# Designing a minibinder for a bacterial DUF2829 protein

The target is a bacterial DUF2829 domain-containing protein, or possibly one domain of it: MPHNMGFDEALVLLKQGHKLSRVQFRDTCYISVQVPDENSKMSVPYLYMTKKIHKDTTNEKVINFPFDPSCESIFAEDWYVVDSPAF

The starting design is a helical minibinder of 94 residues: GKLLKKLAKKYKKELKKYLKKMSKGKQIETTMAKALLYEAYETLKDIKNAKVDKKLREDFNSLKSLIRDIIVEHPELFGSVGEIDKLAEDIKKQ

Modelled complex:
């Protein structure tokens, strides 16, 4: 359910392991934190976007790639928690 | 087959629109432009893995070139030189 929050509050929730998105993204994707564990070669947490693509085709799949917030995202106030992602 | 040709043509068209806007210095939604580039790259991999006819190979080559050109010409879409270098190298392997 959308909750109008800024990126400062969204970032706190991301660091706690929540998945967040923006209303502007129209439910196509969400952001998560990847936290390194003892088996990881990465030494710091980083943000990833998870996005379902080619929906309703034989080529439907989920992709993940690094998310670096633009100023549009940093100053946005349309962030919300994604409770039950379909993907 | 036919789905992959359609996707390749779609991404070429959409990426060309973004490249044109960026070349003119117009504002773009950079998060969605980057997402589109990664979607196009995923499609490029799917075409490589499929049995391709000559026509699909042409679409593959032009899409590959377009993605590479955007990476080189617009590094500001990415968070780091490391991300750029990894993606550029991965595309070369296709």

On the target, the site includes a strand surface (K51, I53, K61, I63, F65), a loop carrying H54, T57 and N59, and a stretch from P66 to S73, with Q24 and F25 nearby. The binder meets it mainly through helix 2, with help from helix 1.

The structures and binding effects here may be plausible, but all are computed and none is measured. Each round alters the parent sequence, the best design so far, and changes are discarded unless they improve on it. Residues belong to the binder unless identified as the target's.

## Round 1

What happens when helix 2 receives T31D and Y38M? The predicted gain is large, and both changes enter the parent sequence.

Like the threonine, D31 rests against target F25 and F67, but it adds hydrogen bonds to target S73 and to the side chain and backbone of target S70. A carboxylate suits these donors, which may outweigh the nearby negative charge of target E72. M38 keeps the tyrosine's contact with target F65. Neither change is tested alone, so the credit cannot be divided.

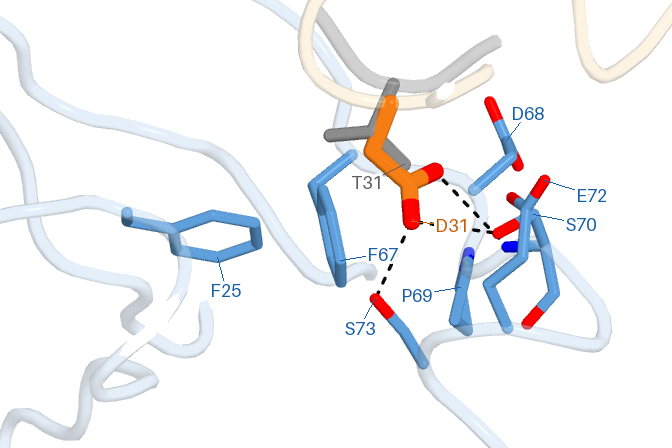
T31D near target F25, F67, S70, E72 and S73, with the old side chain gray, the new one orange and target residues blue. Dashes in these pictures mark polar contacts in a single prediction; some don't hold up in repeat predictions, and the text doesn't count them.

## Round 2

How do T30S and M32Y fare, also in helix 2? Predicted affinity falls sharply.

T30 lies against target S70 and hydrogen-bonds to target E72, while serine only grazes them. Y32 likewise loosens methionine's contact with target F25, and the salt bridge from K34 to target D68 disappears. Either change could be responsible.

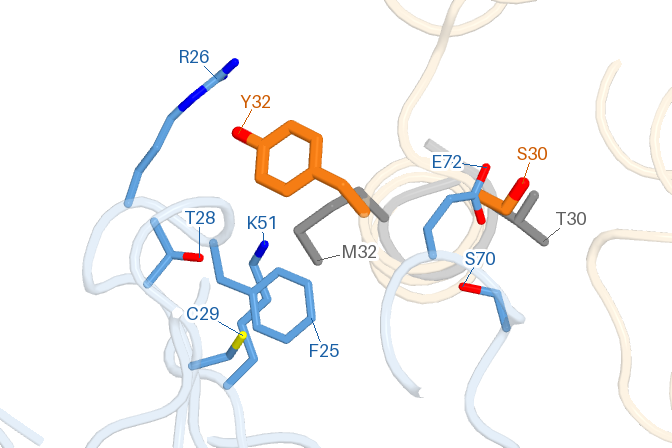
M32Y and T30S with target F25, R26, K51, S70 and E72.

## Round 3

What if T30S is paired with K64F in helix 3? This design underperforms badly in silico.

Position 64 has no lasting target contact with either side chain, while S30 again slips from target S70 and E72. Serine keeps the hydroxyl, so threonine's methyl group may be what holds it in place, though T30S is never isolated.

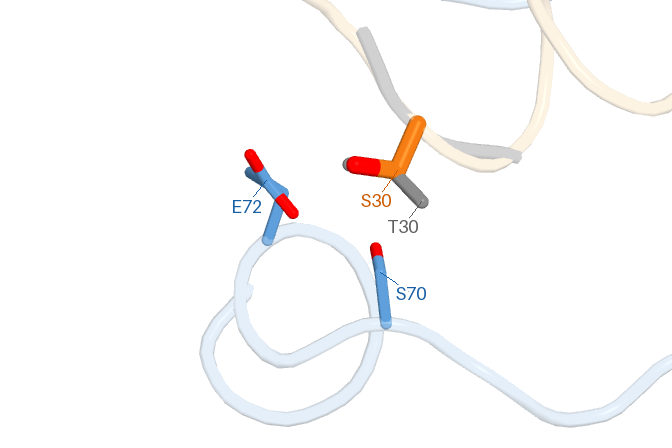
T30S with target S70 and E72.

## Round 4

Does the design benefit from E39Y in helix 2 and E83D in helix 4? The calculation strongly disfavors the pair.

In the parent, E39 touches target I53 and forms a salt bridge with target K51, and E83 sits by target P66 and D68. The variant has no reliable modelled placement, so its contacts cannot be read. A bulky, neutral ring may fit poorly at 39, but E83D could also contribute.

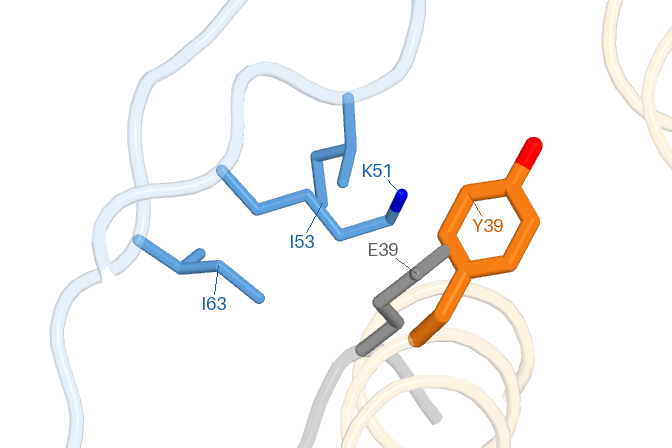
E39Y with target K51, I53 and I63.

## Round 5

What does D46E do in helix 2? Predicted affinity rises, and E46 joins the parent sequence.

Glutamate preserves aspartate's salt bridge with target K61 and hydrogen bond to target N59. One methylene longer, it also lies along that lysine and hydrogen-bonds to target H54, while Y11 gives up its own bond to the histidine. The same charge with more reach seems to fit this pocket better.

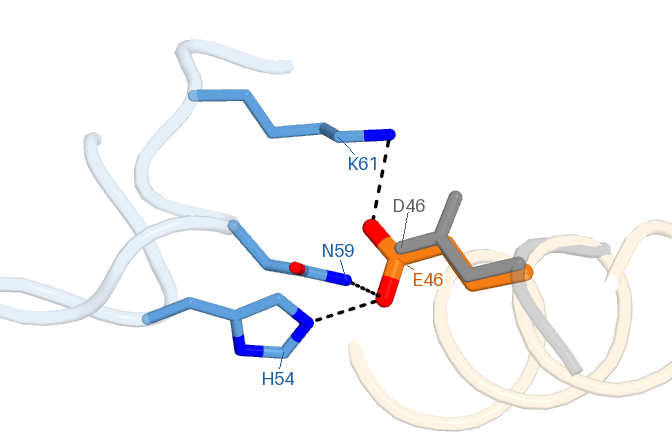
D46E with target H54, N59 and K61.

## Round 6

How does M32Y do alongside D59Y in helix 3? The result is a predicted loss.

Binder position 59 has no consistent target contact before or after. Y32 only brushes target Q24 and F25, and K34 loses its salt bridge to target D68, so the visible damage lies around position 32.

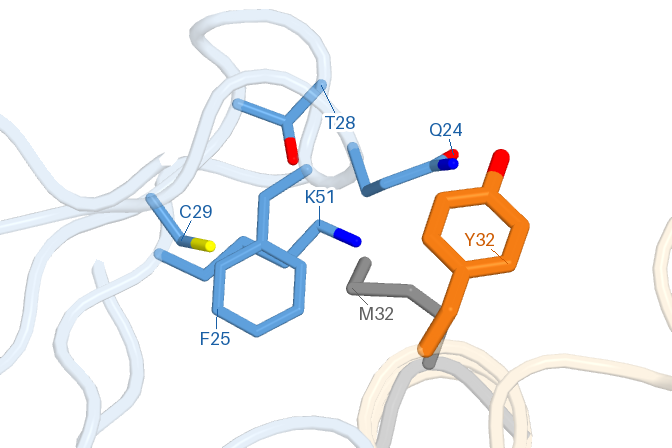
M32Y with target Q24, F25 and K51.

## Round 7

What follows from E29Y, in the loop before helix 2, together with D31N? The pair is predicted to diminish binding greatly.

Y29 touches target Q24 and E72 but lacks glutamate's hydrogen bond to the glutamine. N31 still bonds to target S70 and S73, yet leaves target F25, and T30 loses contacts with target S70 and E72. Removing the charge beside target E72 might look helpful, but any benefit is hidden in this combination.

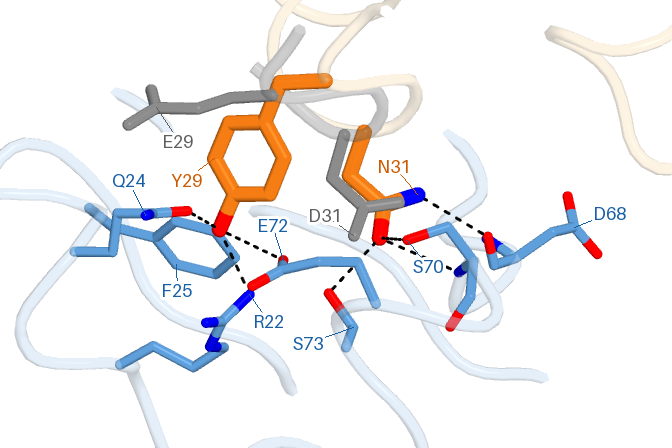
D31N and E29Y with target Q24, F25, S70, E72 and S73.

## Round 8

Where do Q27Y in that loop and T43Y in helix 2 lead? They bring a large predicted loss.

Q27 hydrogen-bonds to target E72, and T43 to target H54. Neither tyrosine keeps the bond: Y27 simply leans on its partner, and Y43 hardly meets its own. E39 also parts from target K51. The rings may be too large to position their hydroxyls usefully.

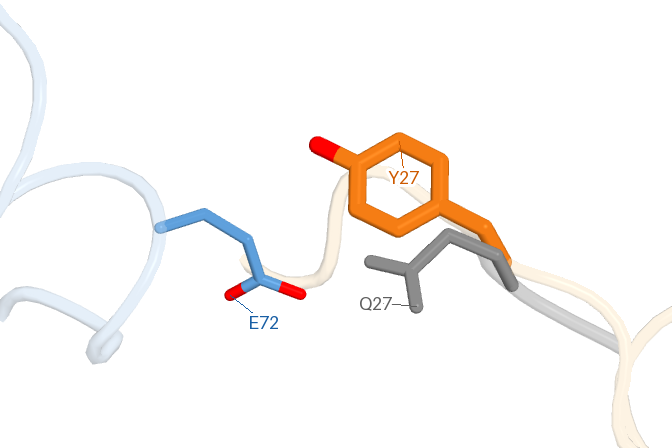
Q27Y with target E72.

## Round 9

What does M32Y do by itself? It is disfavored by the calculation.

Y32 contacts target F25 and R26, but E29 loses its hydrogen bond to target Q24 and turns to target R22, and K34 loses its salt bridge to target D68. Flexible methionine probably fits without disturbing its neighbors as the rigid ring does. The loss resembles that of round 6, suggesting that D59Y matters little there.

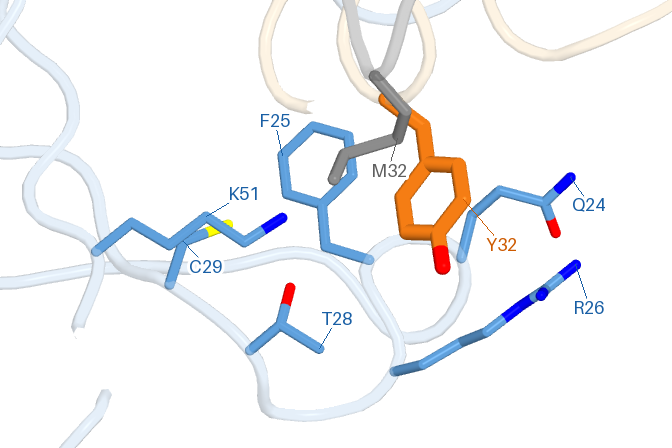
M32Y with target Q24, F25 and R26.

## Round 10

Is the loop better off with E29L? Predicted affinity falls.

Leucine still touches target Q24, but its side chain cannot hydrogen-bond. Tyrosine also loses this bond in round 7, so glutamate's polar tip appears to offer something that contact alone does not.

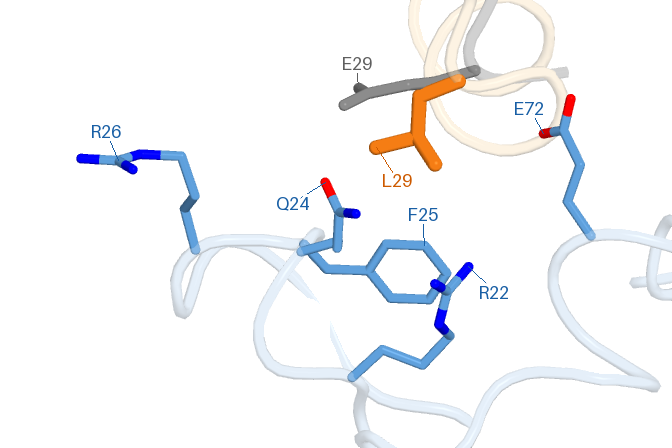
E29L with target R22, Q24 and E72.

## Round 11

What comes of L7A in helix 1? The variant underperforms the parent in silico.

Leucine rests against target H54, which alanine scarcely reaches. Y11 also leaves the histidine, and K34 loses its bonds to target P66 and D68. Leucine's nonpolar bulk may help seat the whole binder.

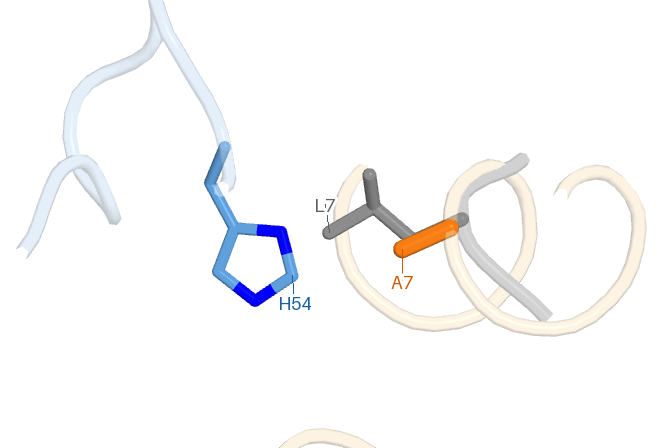
L7A with target H54.

## Round 12

What if M32Y comes with K48D, further along helix 2? Predicted affinity drops steeply.

Y32 still meets target F25, but hydrogen bonds from E29 to target Q24 and from K34 to the backbone of target P66 vanish. The loss exceeds that of M32Y alone, which implicates K48D. Position 48 makes no persistent target contact, so the contacts leave its role unexplained.

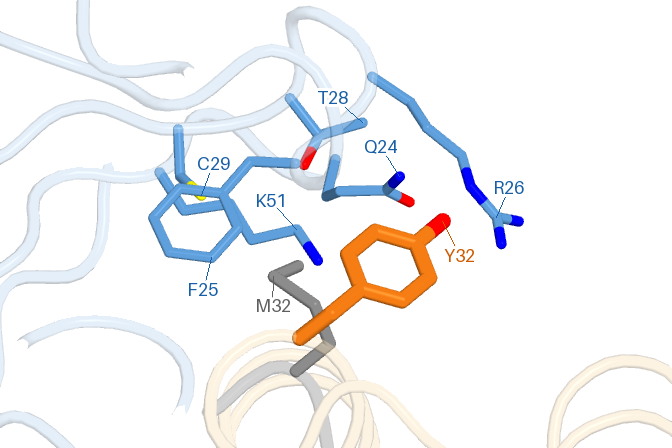
M32Y with target Q24, F25 and R26.

## Round 13

How does helix 1 respond to Y11N? Predicted affinity is essentially unchanged, and the parent keeps Y11.

Asparagine gives up the ring's contact with target H54. The salt bridge from E39 to target K51 and the hydrogen bond from E46 to target N59 also go, while A35 gains contact with that lysine. Not every modelled interaction, it seems, is indispensable.

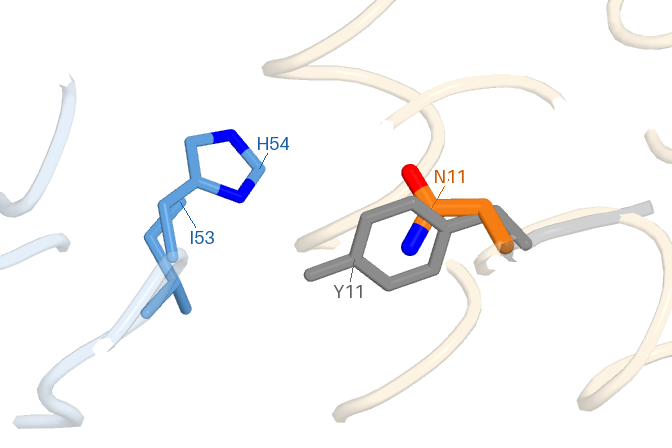
Y11N with target I53 and H54.

## Round 14

What is the effect of L3I in helix 1 combined with K64F? The pair is predicted to diminish binding.

Leucine contacts target T57 and N59, whereas isoleucine, branched nearer the backbone, meets target T58 instead. K34 loses its bonds to target P66 and D68. F64 again stays clear of the target, though an indirect effect remains possible.

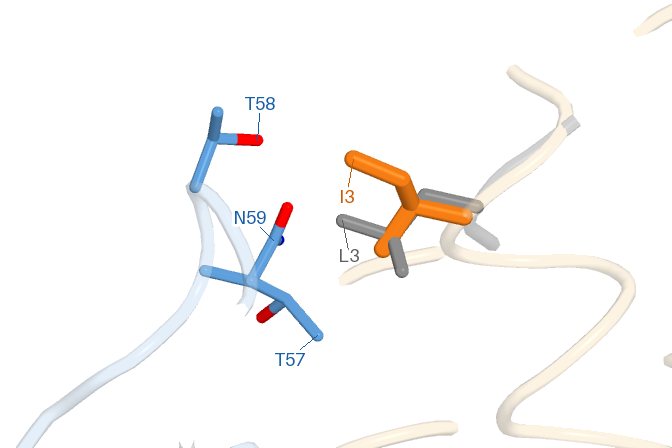
L3I with target T57, T58 and N59.

## Round 15

How does helix 2 take T30R and E39F? The calculation disfavors them heavily.

No dependable arrangement of the complex emerges. The changes replace the threonine fitted against target S70 and E72 and the glutamate paired with target K51. Both designs with an aromatic residue at 39 end this way, which hints at crowding, but each carries a second change.

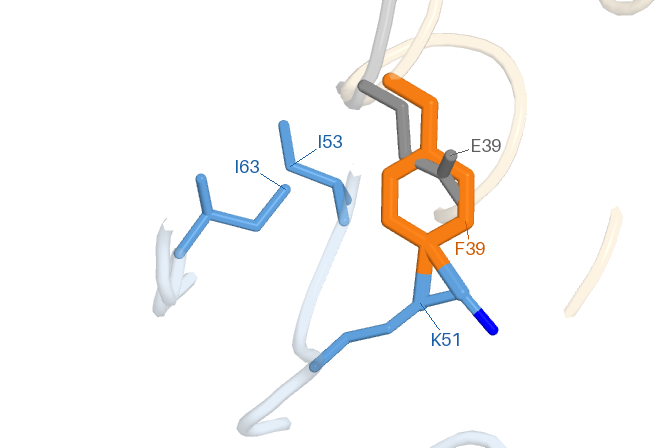
E39F with target K51, I53 and I63.

## Round 16

What about L7T in helix 1? It gives a predicted loss.

Threonine, like alanine, makes only glancing contact with target H54. T43 loses its hydrogen bond to that histidine, and E46 its bond to target N59. Both shorter replacements point to a need for reach at position 7.

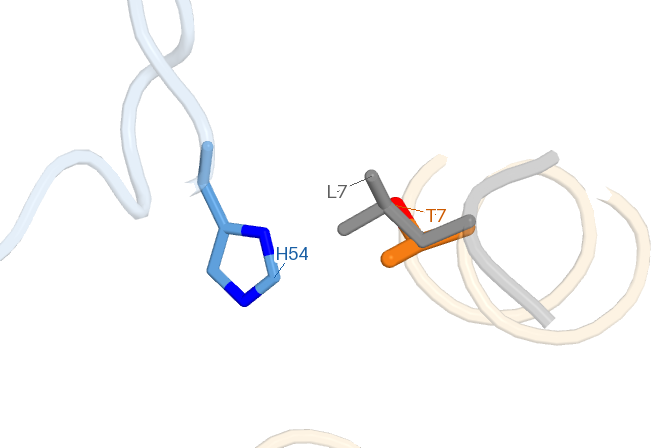
L7T with target H54.

## Round 17

How do L7I in helix 1 and K34N in helix 2 compare with the parent? They underperform in silico.

Isoleucine maintains contact with target H54, although T43 and E46 lose the same bonds as in round 16. K34 bonds to the backbone of target P66 and pairs with target D68, while the shorter, neutral asparagine merely skims target F65. That is a likely cost, but L7I may share the blame.

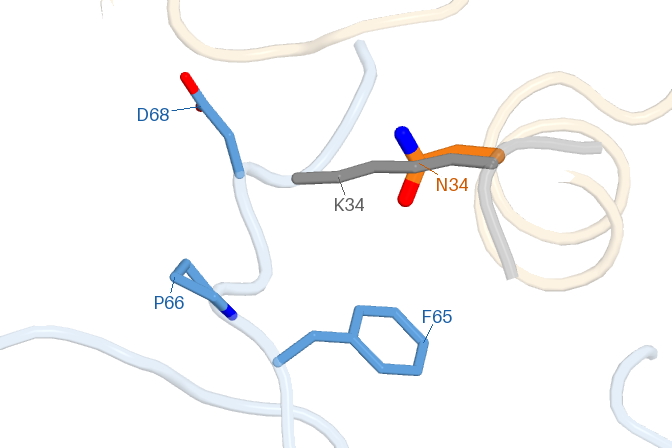
K34N with target F65, P66 and D68.

## Round 18

What does A35K do in helix 2? Predicted affinity falls a long way.

Alanine sits against target F65, and with lysine the binder cannot be placed with confidence. A long, positive side chain probably lacks room here and may also be repelled by nearby target K51.

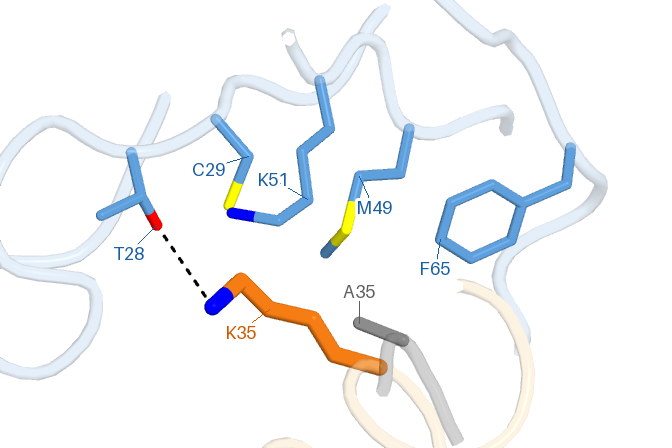
A35K with target M49, K51 and F65.

## Round 19

What results from Y11W in helix 1 and Q27M in the loop? The predicted loss is large.

W11 has no stable contact with target H54, and M27 cannot keep glutamine's hydrogen bond to target E72. Since Y11N sheds the histidine contact at no evident cost, suspicion falls on Q27M or on tryptophan's bulk, which this round cannot separate.

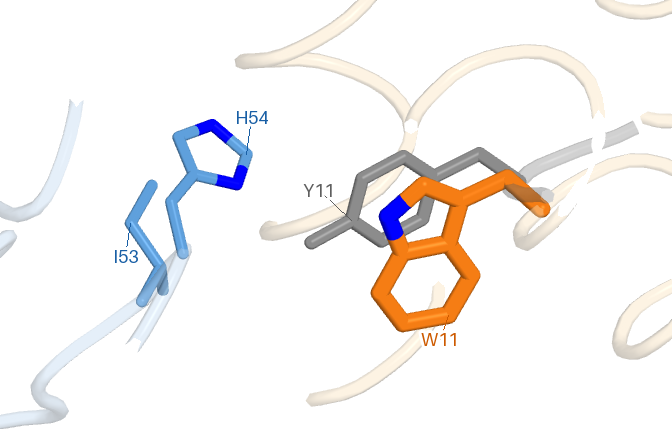
Y11W with target I53 and H54.

## What this target wants from a binder

The best design comes from round 5 and carries T31D, Y38M and D46E. It has a confidently modelled interface and far outperforms the start in silico: GKLLKKLAKKYKKELKKYLKKMSKGKQIETDMAKALLMEAYETLKEIKNAKVDKKLREDFNSLKSLIRDIIVEHPELFGSVGEIDKLAEDIKKQ

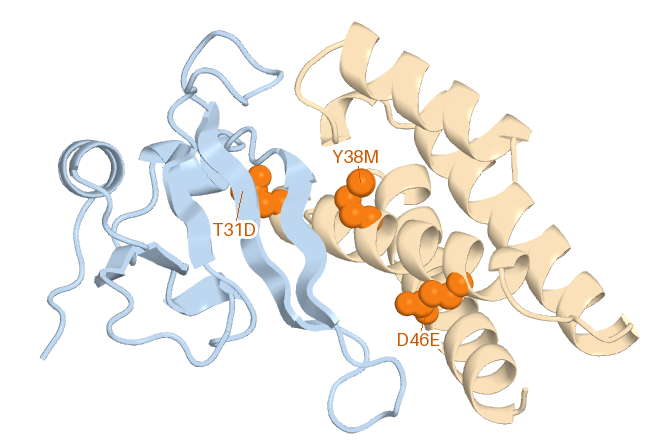
The final complex, with the target pale blue, the binder pale orange and side chains that differ from the start shown as orange spheres.

The predictions favor an interface carried by helix 2 and the loop before it. At one end, polar Q27, E29, T30 and D31 hydrogen-bond to target Q24, S70, E72 and S73. In the middle, flexible M32 meets target F25, small A35 and nonpolar M38 meet target F65, and positive K34 pairs with target D68. Further along, acidic E39, E42 and E46 face target K51 and K61, with glutamate preferred to aspartate at 46, and T43 bonds to target H54. Helix 1 does best with leucine at 3 and 7, while position 11 tolerates asparagine.

Single changes argue against tyrosine at 32, lysine at 35, leucine at 29 and short side chains at 7. Paired changes give less certain warnings against aromatic rings at 27, 39 and 43 and against replacing T30, D31 or K34. Overall, the calculation favors well-placed hydrogen bonds and complementary charges over added bulk.